# A nanobody against a selenoprotein W-related protein

The starting design is a 112-residue nanobody (VHH) that has no confidently predicted position on its target, a selenoprotein W-related protein from Undibacterium.

Target sequence: MISNINIGGSAITAESVAHAHAVTITYCRPCGFAASAINTAAALRMQLGLDADLISSKSGKFEVSVNGRAVAKKSGYGFPEEWQIVDAVAAALEIA

Starting design: EVQLVESGGGLVQAGGSLRLSCVASGITLDTYGMAWYRQPPGNERDWVATIIRDRTLYADSVKGRFTVSRDNAKNTLYLQMNSLEPEDTATYYCWDLRRKIWGQGTLVTVSS

Folding the sequences together gives this model.
């Protein structure tokens, strides 16, 4: 049981568990990072069955978070590779 | 040149078990990642399970009933499906995460 609210409906519990993980991608739209954000969301859906929320910002960020905790981000070395993002998200879900 | 071929599908009674195989040719399955998807008749393709390195993840609808594994010596990905339900009826596909290659699919029909 992952949810603190436990009503007798199994479908609600299963759906709550599936949606208990909030995966977000925060990206700088004016910087042109929308394509990277869309491709990352597609990879997470295709590889992990997740629907990530896309959040635009004006800062130079590109950041992937699981339940509010950043697990991958653009750095001085550039964008993390797709496999690195998927691996980091998968690891965070295994802990949660 | 590079192919993923699923097999092991068929007709099974509810409550039964099947083991699906996905054999890679032209490439070597390595330690990165593979996934199983399924497409029920008349519906979109849904994620079932993923194996990345030593991690496994499952859709809630199959957790506890399905097990994904791989045998690198045989270049094969497996999906063990137990306690099958009519809702598991679908064409099952394997997917190579890094190479983004789909298999051809294998049909599983679960009758009540």
């Amino acid at each position: 049981m992952i949810s603190n609210i436990n009503i007798g409906g199994s479908a609600i519990t299963a759906e709550s568990v599936a949606h208990a993980h909030a995966v977000t991608i925060t990206y700088c739209r004016p910087c042109g990072f929308a394509a990277s954000a869309i491709n990352t969301a597609a990879a997470l859906r295709m590889q992990l069955g997740l629907d990530a929320d896309l959040i635009s910002s004006k800062s130079g960020k590109f950041e992937v978070s699981v339940n509010g905790r950043a697990v991958a981000k653009k750095s001085g070395y550039g964008f993390p590779e797709e496999w690195q993002i998927v691996d980091a998200v998968a690891a965070a879900l295994e802990i949660a | 040149e590079v192919q993923l071929v699923e097999s092991g599908g068929g007709l099974v009674q509810a409550g039964g078990s099947l083991r699906l195989s996905c054999v890679a040719s032209g490439i070597t399955l390595d330690t990165y990642g593979m996934a199983w998807y399924r497409q029920p008749p008349g519906n979109e393709r849904d994620w079932v399970a993923t194996i990345i390195r030593d991690r496994t993840l499952y859709a809630d609808s199959v957790k506890g009933r399905f097990t994904v594994s791989r045998d690198n010596a045989k270049n094969t990905l497996y999906l063990q499906m137990n306690s099958l339900e009519p809702e598991d009826t679908a064409t099952y596909y394997c997917w190579d995460l890094r190479r983004k290659i789909w298999g051809q699919g294998t049909l599983v029909t679960v009758s009540s």

All structures here are predicted, and every outcome is computed from their interfaces, not measured. Each variant is made from the running best and compared with it. Residues are numbered sequentially along each chain, not by an antibody scheme.

## The binder's CDR loops

D54S exchanges an acidic CDR2 side chain for a small hydroxyl, and the predicted effect is neutral. The binder is unplaced both with the charge and without it, so the starting design stays as the running best.

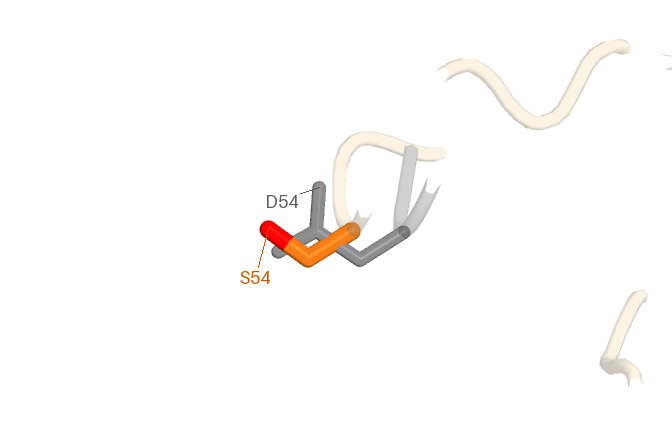
D54S, with no target residue near enough to draw; close-ups show old side chains in gray, new ones in orange and target residues in blue. Here and below, any dashes link polar atoms that lie close in one sampled model; the discussion ignores those that don't recur across predictions.

For L57M, also in CDR2, the predicted effect is negative. Methionine is as nonpolar as leucine, but longer and more flexible. Neither version has a reliable pose, so contacts cannot explain the decline.

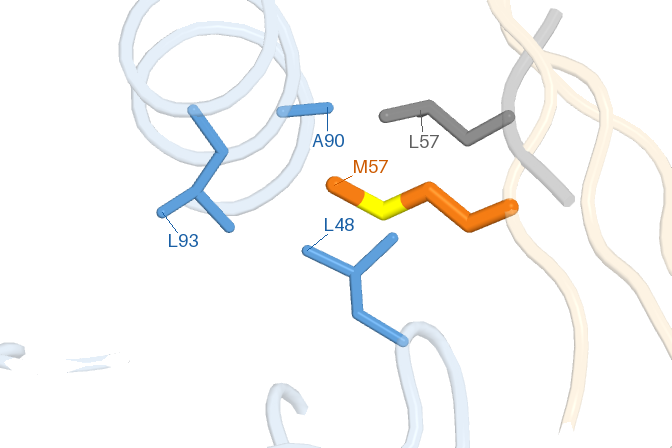
L57M with target Leu48, Ala90 and Leu93.

A35N, in CDR1, has a negative predicted effect. A methyl group gives way to a larger, polar amide, but the complex remains too uncertain to show why that matters.

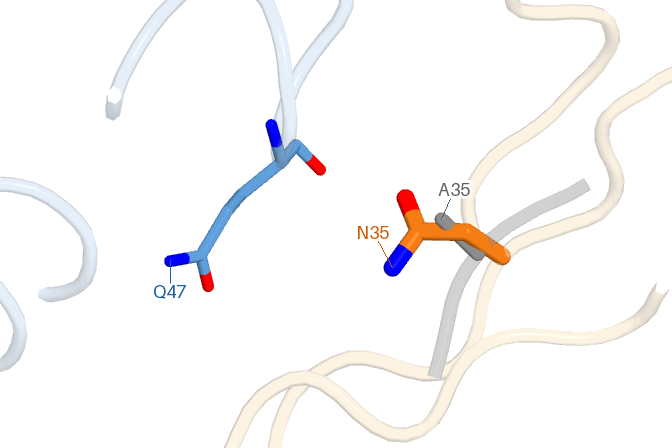
A35N with target Gln47.

The next variant pairs I52T in CDR2 with K100Y in CDR3, and the predicted effect is negative. One mutation makes a hydrophobic position polar, and the other trades a charge for an aromatic ring. There is still no dependable pose, and their contributions cannot be separated.

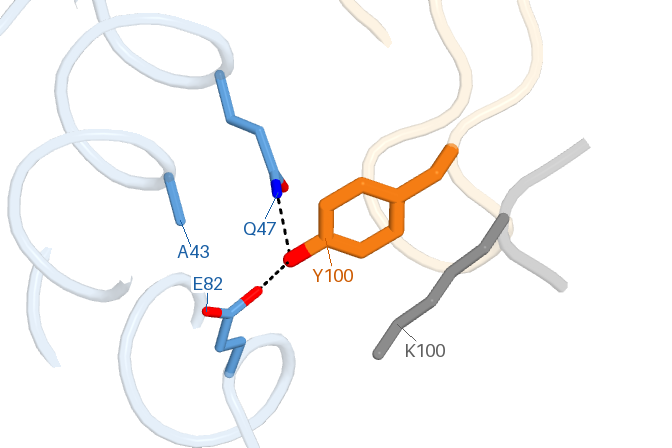
K100Y with target Ala43, Gln47 and Glu82.

With R55L in CDR2, the predicted effect is strongly positive. The binder now settles into a confident pose, with its Leu55 resting against Ala90 and Leu93 on the target's C-terminal helix. That nonpolar patch probably suits leucine much better than a long, charged arginine, which is costly to take out of water. This variant becomes the running best.

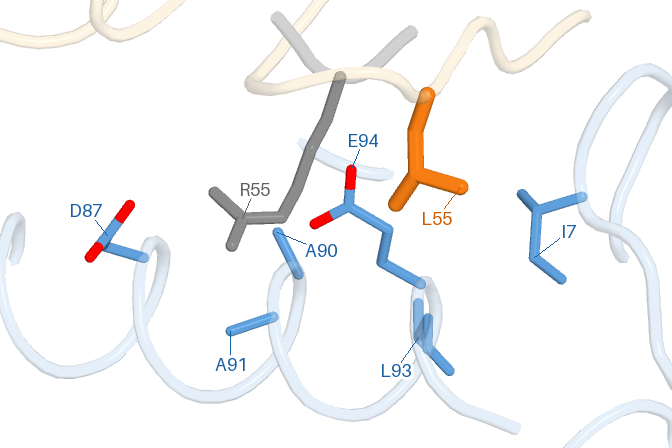
R55L with target Ile7, Asp87, Ala90, Ala91, Leu93 and Glu94.

## The target's helical face

Y32I in CDR1 and L97E in CDR3 together have a strongly negative predicted effect. In the running best, binder Tyr32 lies against target Trp83, and binder Leu97 against target Gln47. The variant has no reliable placement. Losing the aromatic contact or putting a charge at a packing position could each be responsible.

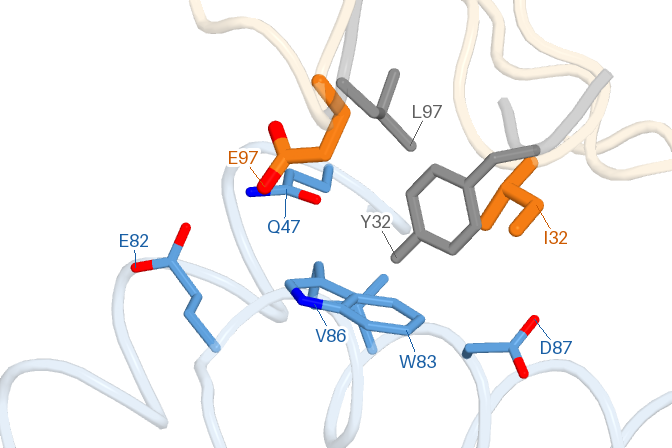
L97E and Y32I, laid onto the earlier design's pose, with target Gln47, Glu82, Trp83, Val86 and Asp87.

The predicted effect of I52V, in CDR2, is strongly negative. Binder Ile52 spans target Leu48 and Ala90, and with valine the pose becomes uncertain. Valine is only one carbon smaller, which suggests that, in this background, the fit depends on isoleucine's extra reach.

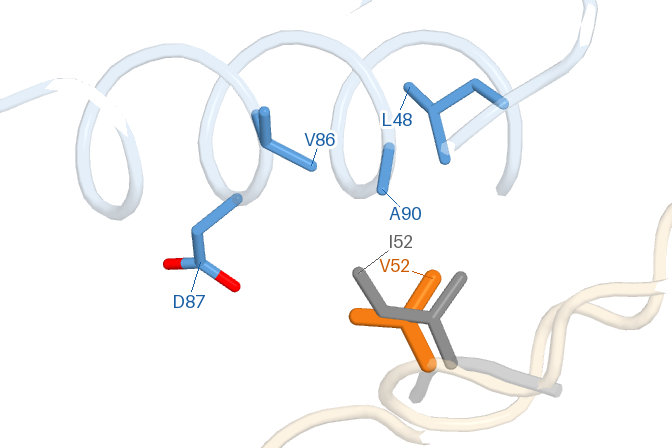
I52V with target Leu48, Val86, Asp87 and Ala90.

L97F in CDR3 comes out neutral in the prediction. The phenyl ring leans on target Gln47 as leucine did, but the binder shifts. Its Tyr32 leaves target Trp83, and its Arg53 stops touching target Ala90 and Ala91. The position appears to accept a larger hydrophobic group without a net gain, and the running best keeps leucine.

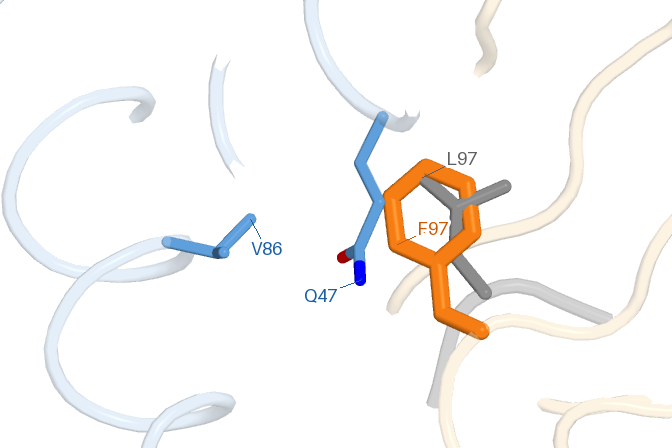
L97F with target Gln47 and Val86.

Combining R53K and Y58I in CDR2 gives a strongly negative predicted effect, and the binder is no longer placed with confidence. Its Arg53 had formed salt bridges to target Asp87 and Glu94 while lying along Ala90, Ala91 and Glu94, whereas its Tyr58 only grazed target Gly8 and Gly9. The arginine is the likelier loss, since lysine keeps the charge but lacks the broad guanidinium group, though the mutations are not tested apart.

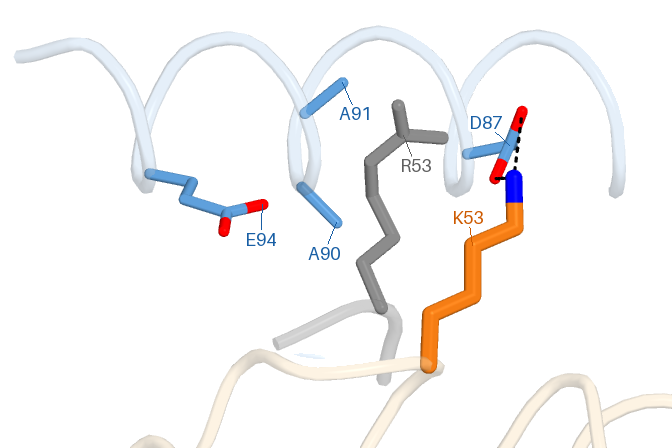
R53K with target Asp87, Ala90, Ala91 and Glu94.

For L57T and A59Q in CDR2 with R98S in CDR3, the predicted effect is again strongly negative. Binder Leu57 had rested on target Leu48 and binder Arg98 on target Trp83, while binder Ala59 had no consistent partner. Shortening both contacting side chains to small polar ones may explain why no trustworthy pose remains.

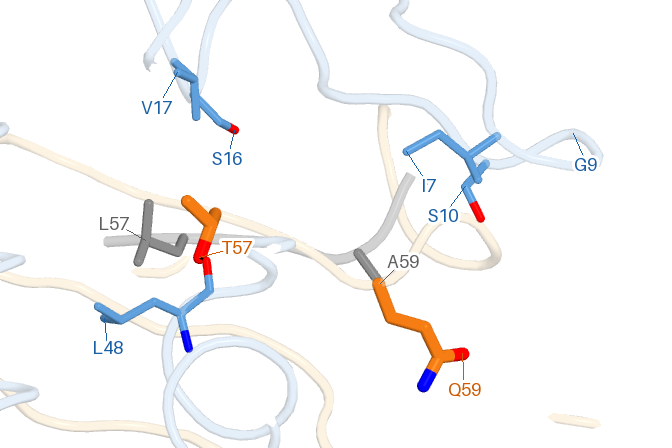
L57T and A59Q with target Ile7, Gly9, Ser10, Ser16, Val17 and Leu48.

Y58Q alone is predicted to be neutral. The tyrosine's faint contact with target Gly8 and Gly9 disappears, glutamine finds no regular partner, and the pose shifts. The ring thus seems dispensable, which strengthens the suspicion that R53K caused the earlier decline. The running best is unchanged.

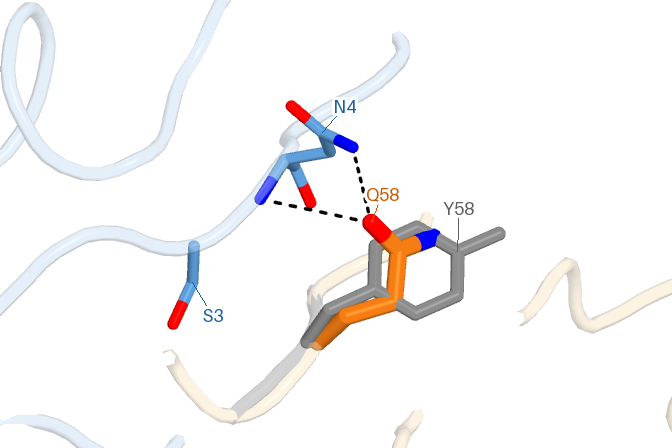
Y58Q, with the old binder laid onto the new pose, near target Ser3 and Asn4.

A strongly negative predicted effect follows from R53Q, L55I and A59G, all in CDR2. Glutamine cannot form the salt bridges to target Asp87 and Glu94. Isoleucine changes the shape that had fitted target Ala90 and Leu93, and glycine adds flexibility at a position without a steady contact. The pose becomes unreliable, and no single mutation can be blamed.

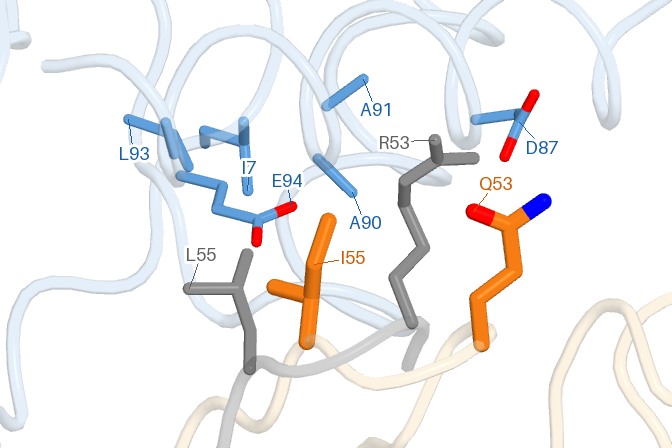
R53Q and L55I with target Ile7, Asp87, Ala90, Ala91, Leu93 and Glu94.

When I52V, L97F and K100D are combined, the predicted effect is strongly positive. In a shifted pose, binder Val52 touches target Ala90 but not Leu48, and binder Phe97 keeps the contact with target Gln47. Binder Lys100 had a salt bridge to target Glu82, while Asp100 has no lasting partner. The binder also gives up the packing of Tyr37 on target Met46, and of Arg53 on target Ala90 and Ala91.

These losses do not explain the improvement. I52V alone was strongly negative and L97F alone neutral, so the gain may come from K100D or from the mutations acting together. All three carry forward into the new running best.

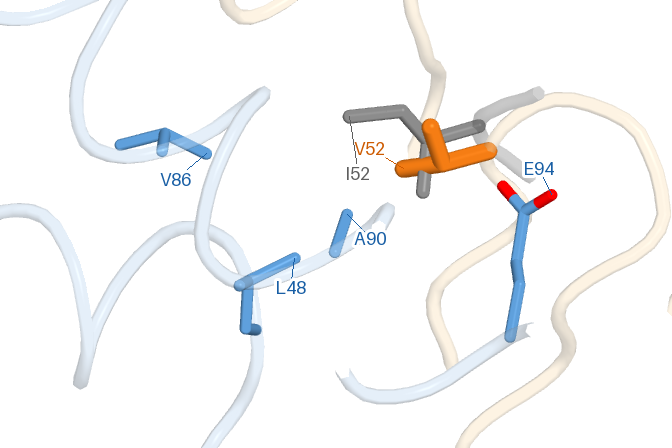
I52V with target Leu48, Val86, Ala90 and Glu94.

## Contacts around target Leu48, Trp83 and Asp87

Y32R, L57I and F97S make a variant whose predicted effect is strongly negative. Binder Tyr32 had lain against target Asp87, but Arg32 holds no steady contact. Binder Ser97 only brushes target Gln47 and Trp83, in place of the ring's packing on Gln47. Binder Ile57 keeps target Leu48 and also reaches Ser3 and Ile5.

As the pose shifts, framework Tyr37 loses its hydrogen bond to the backbone of target Met46, and framework Trp47 moves from target Leu48 and Gly49 onto Met46. Binder Arg53 picks up target Ala91, and binder Leu55 picks up target Ile5. The new contacts apparently do not make up for the old ones, though the responsible mutation is unknown.

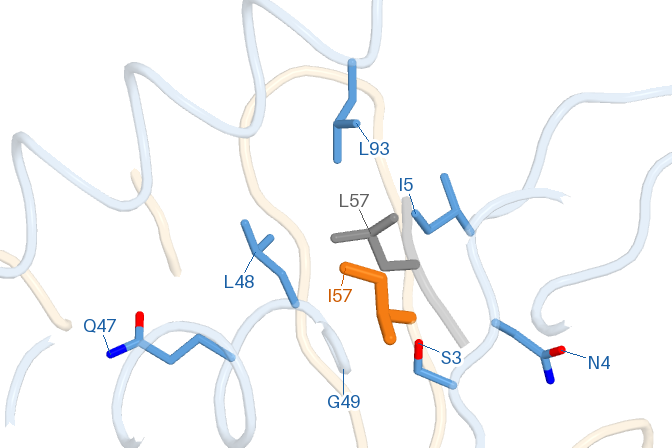
L57I with target Ser3, Asn4, Ile5, Gln47, Leu48, Gly49 and Leu93.

On its own, R53N has a strongly negative predicted effect. Asparagine is short and uncharged, so it cannot reproduce the salt bridges to target Asp87 and Glu94, and confidence in the pose is lost. This single mutation is the clearest evidence that the arginine anchors CDR2 to the helix.

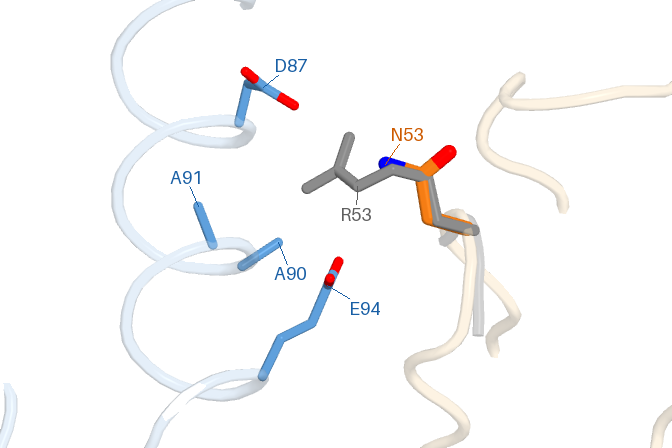
R53N, laid onto the earlier design's pose, with target Asp87, Ala90, Ala91 and Glu94.

The predicted effect of V52A with R53K is negative. Binder Ala52 no longer reaches target Ala90, and binder Lys53 engages neither Asp87 nor Glu94 of the target. Binder Thr50 also stops packing on target Gln47, as does binder Arg98 on target Trp83. Positive charge alone seems insufficient at position 53, although the smaller neighbour may share the blame.

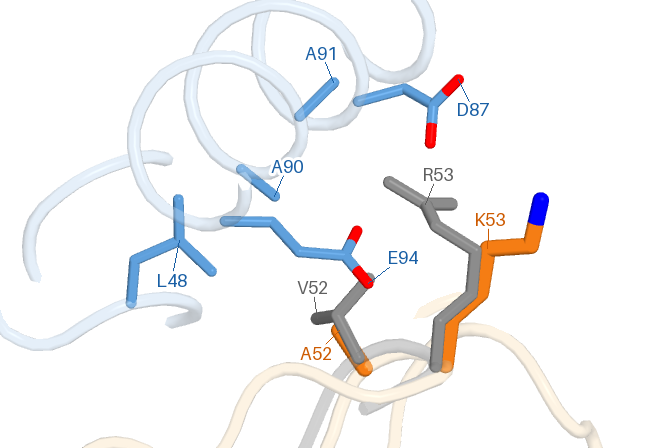
R53K and V52A with target Leu48, Asp87, Ala90, Ala91 and Glu94.

R98E reverses a CDR3 charge, with a negative predicted effect. The arginine had rested on target Trp83, whose electron-rich ring generally suits a cation. The binder now adopts a different pose, in which its Glu98 forms a salt bridge with target Lys74. That pairing appears to be a poor substitute for the previous arrangement.

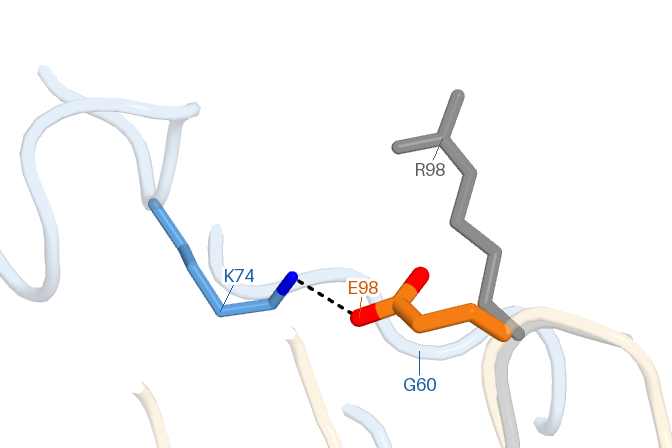
R98E, with the old binder laid onto the new pose, near target Gly60 and Lys74.

For R53I, L57I and R98V together, the predicted effect is strongly negative, and no reliable pose is found. Branched hydrophobic residues replace the arginines that met target Asp87, Glu94 and Trp83, and the side chain on target Leu48 changes shape. Given the result for R53N, losing the salt bridges could be enough to account for this.

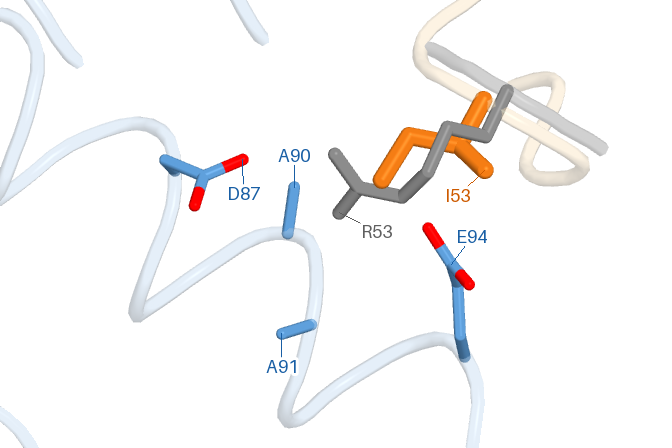
R53I, laid onto the earlier design's pose, with target Asp87, Ala90, Ala91 and Glu94.

Y32R with V52I has a positive predicted effect. The restored binder Ile52 sits on target Ala90 as valine did, while binder Arg32 only skims target Asp87, where tyrosine had packed. The pose shifts, binder Arg53 gains a hydrogen bond to the backbone of target Asp87, and binder Thr50 loses its packing on target Gln47. A better seating of CDR2 may underlie the gain, but neither mutation can be credited alone. Both enter the running best.

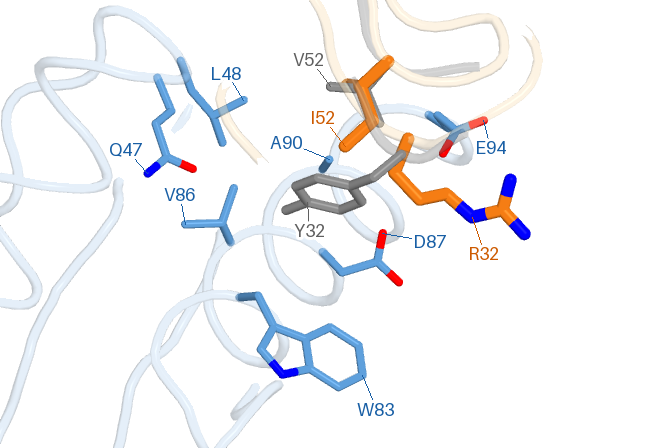
V52I and Y32R with target Gln47, Leu48, Trp83, Val86, Asp87, Ala90 and Glu94.

## The whole interface

This last variant is the best design overall. It differs from the start by Y32R, R55L, L97F and K100D, and its predicted interface is confident and far more favorable.

Final design: EVQLVESGGGLVQAGGSLRLSCVASGITLDTRGMAWYRQPPGNERDWVATIIRDLTLYADSVKGRFTVSRDNAKNTLYLQMNSLEPEDTATYYCWDFRRDIWGQGTLVTVSS

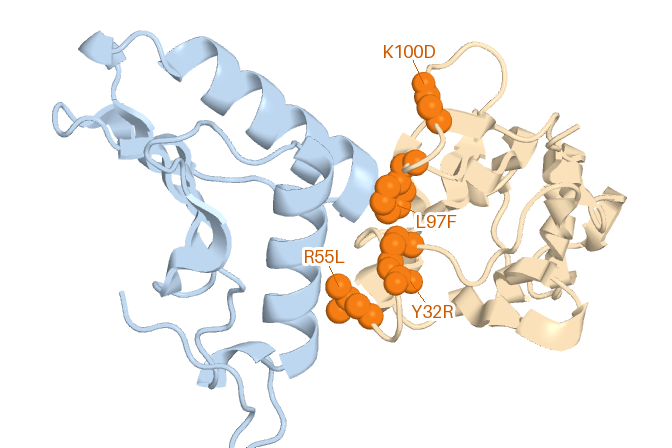
The final complex, with the target in pale blue, the binder in pale orange and the side chains that differ from the start as orange spheres.

Along the target's C-terminal helix, the predictions favor a binder that offers both charge and nonpolar packing. Binder Arg53 pairs with target Asp87 and Glu94, and every variant that replaces it fares worse, even with lysine. Beside it, binder Leu55 covers target Ala90, Leu93 and part of Glu94, and binder Ile52 rests on target Ala90. Valine can serve at position 52, but only in some backgrounds. Binder Arg98 lies on target Trp83. Binder Asp54 sits near the like charge of target Glu94, but its replacement was tried only before there was a reliable pose.

Around target Met46 to Gly49, the predictions favor large hydrophobic side chains supported by hydrogen bonds to the target's backbone. Binder Leu57 and Trp47 cover target Leu48, with Trp47 extending to Gly49. Binder Trp95 meets target Met46 and Gln47, and binder Phe97 also leans on Gln47, where leucine does about as well. Binder Tyr37 and Thr50 bond to the backbone of target Met46 and Gln47, respectively.

The changes to avoid, by these predictions, are removing Arg53, returning arginine to position 55 and making position 98 acidic. Small or polar residues at binder positions 52, 57 and 97 also look unfavorable, although they were tested only alongside other mutations.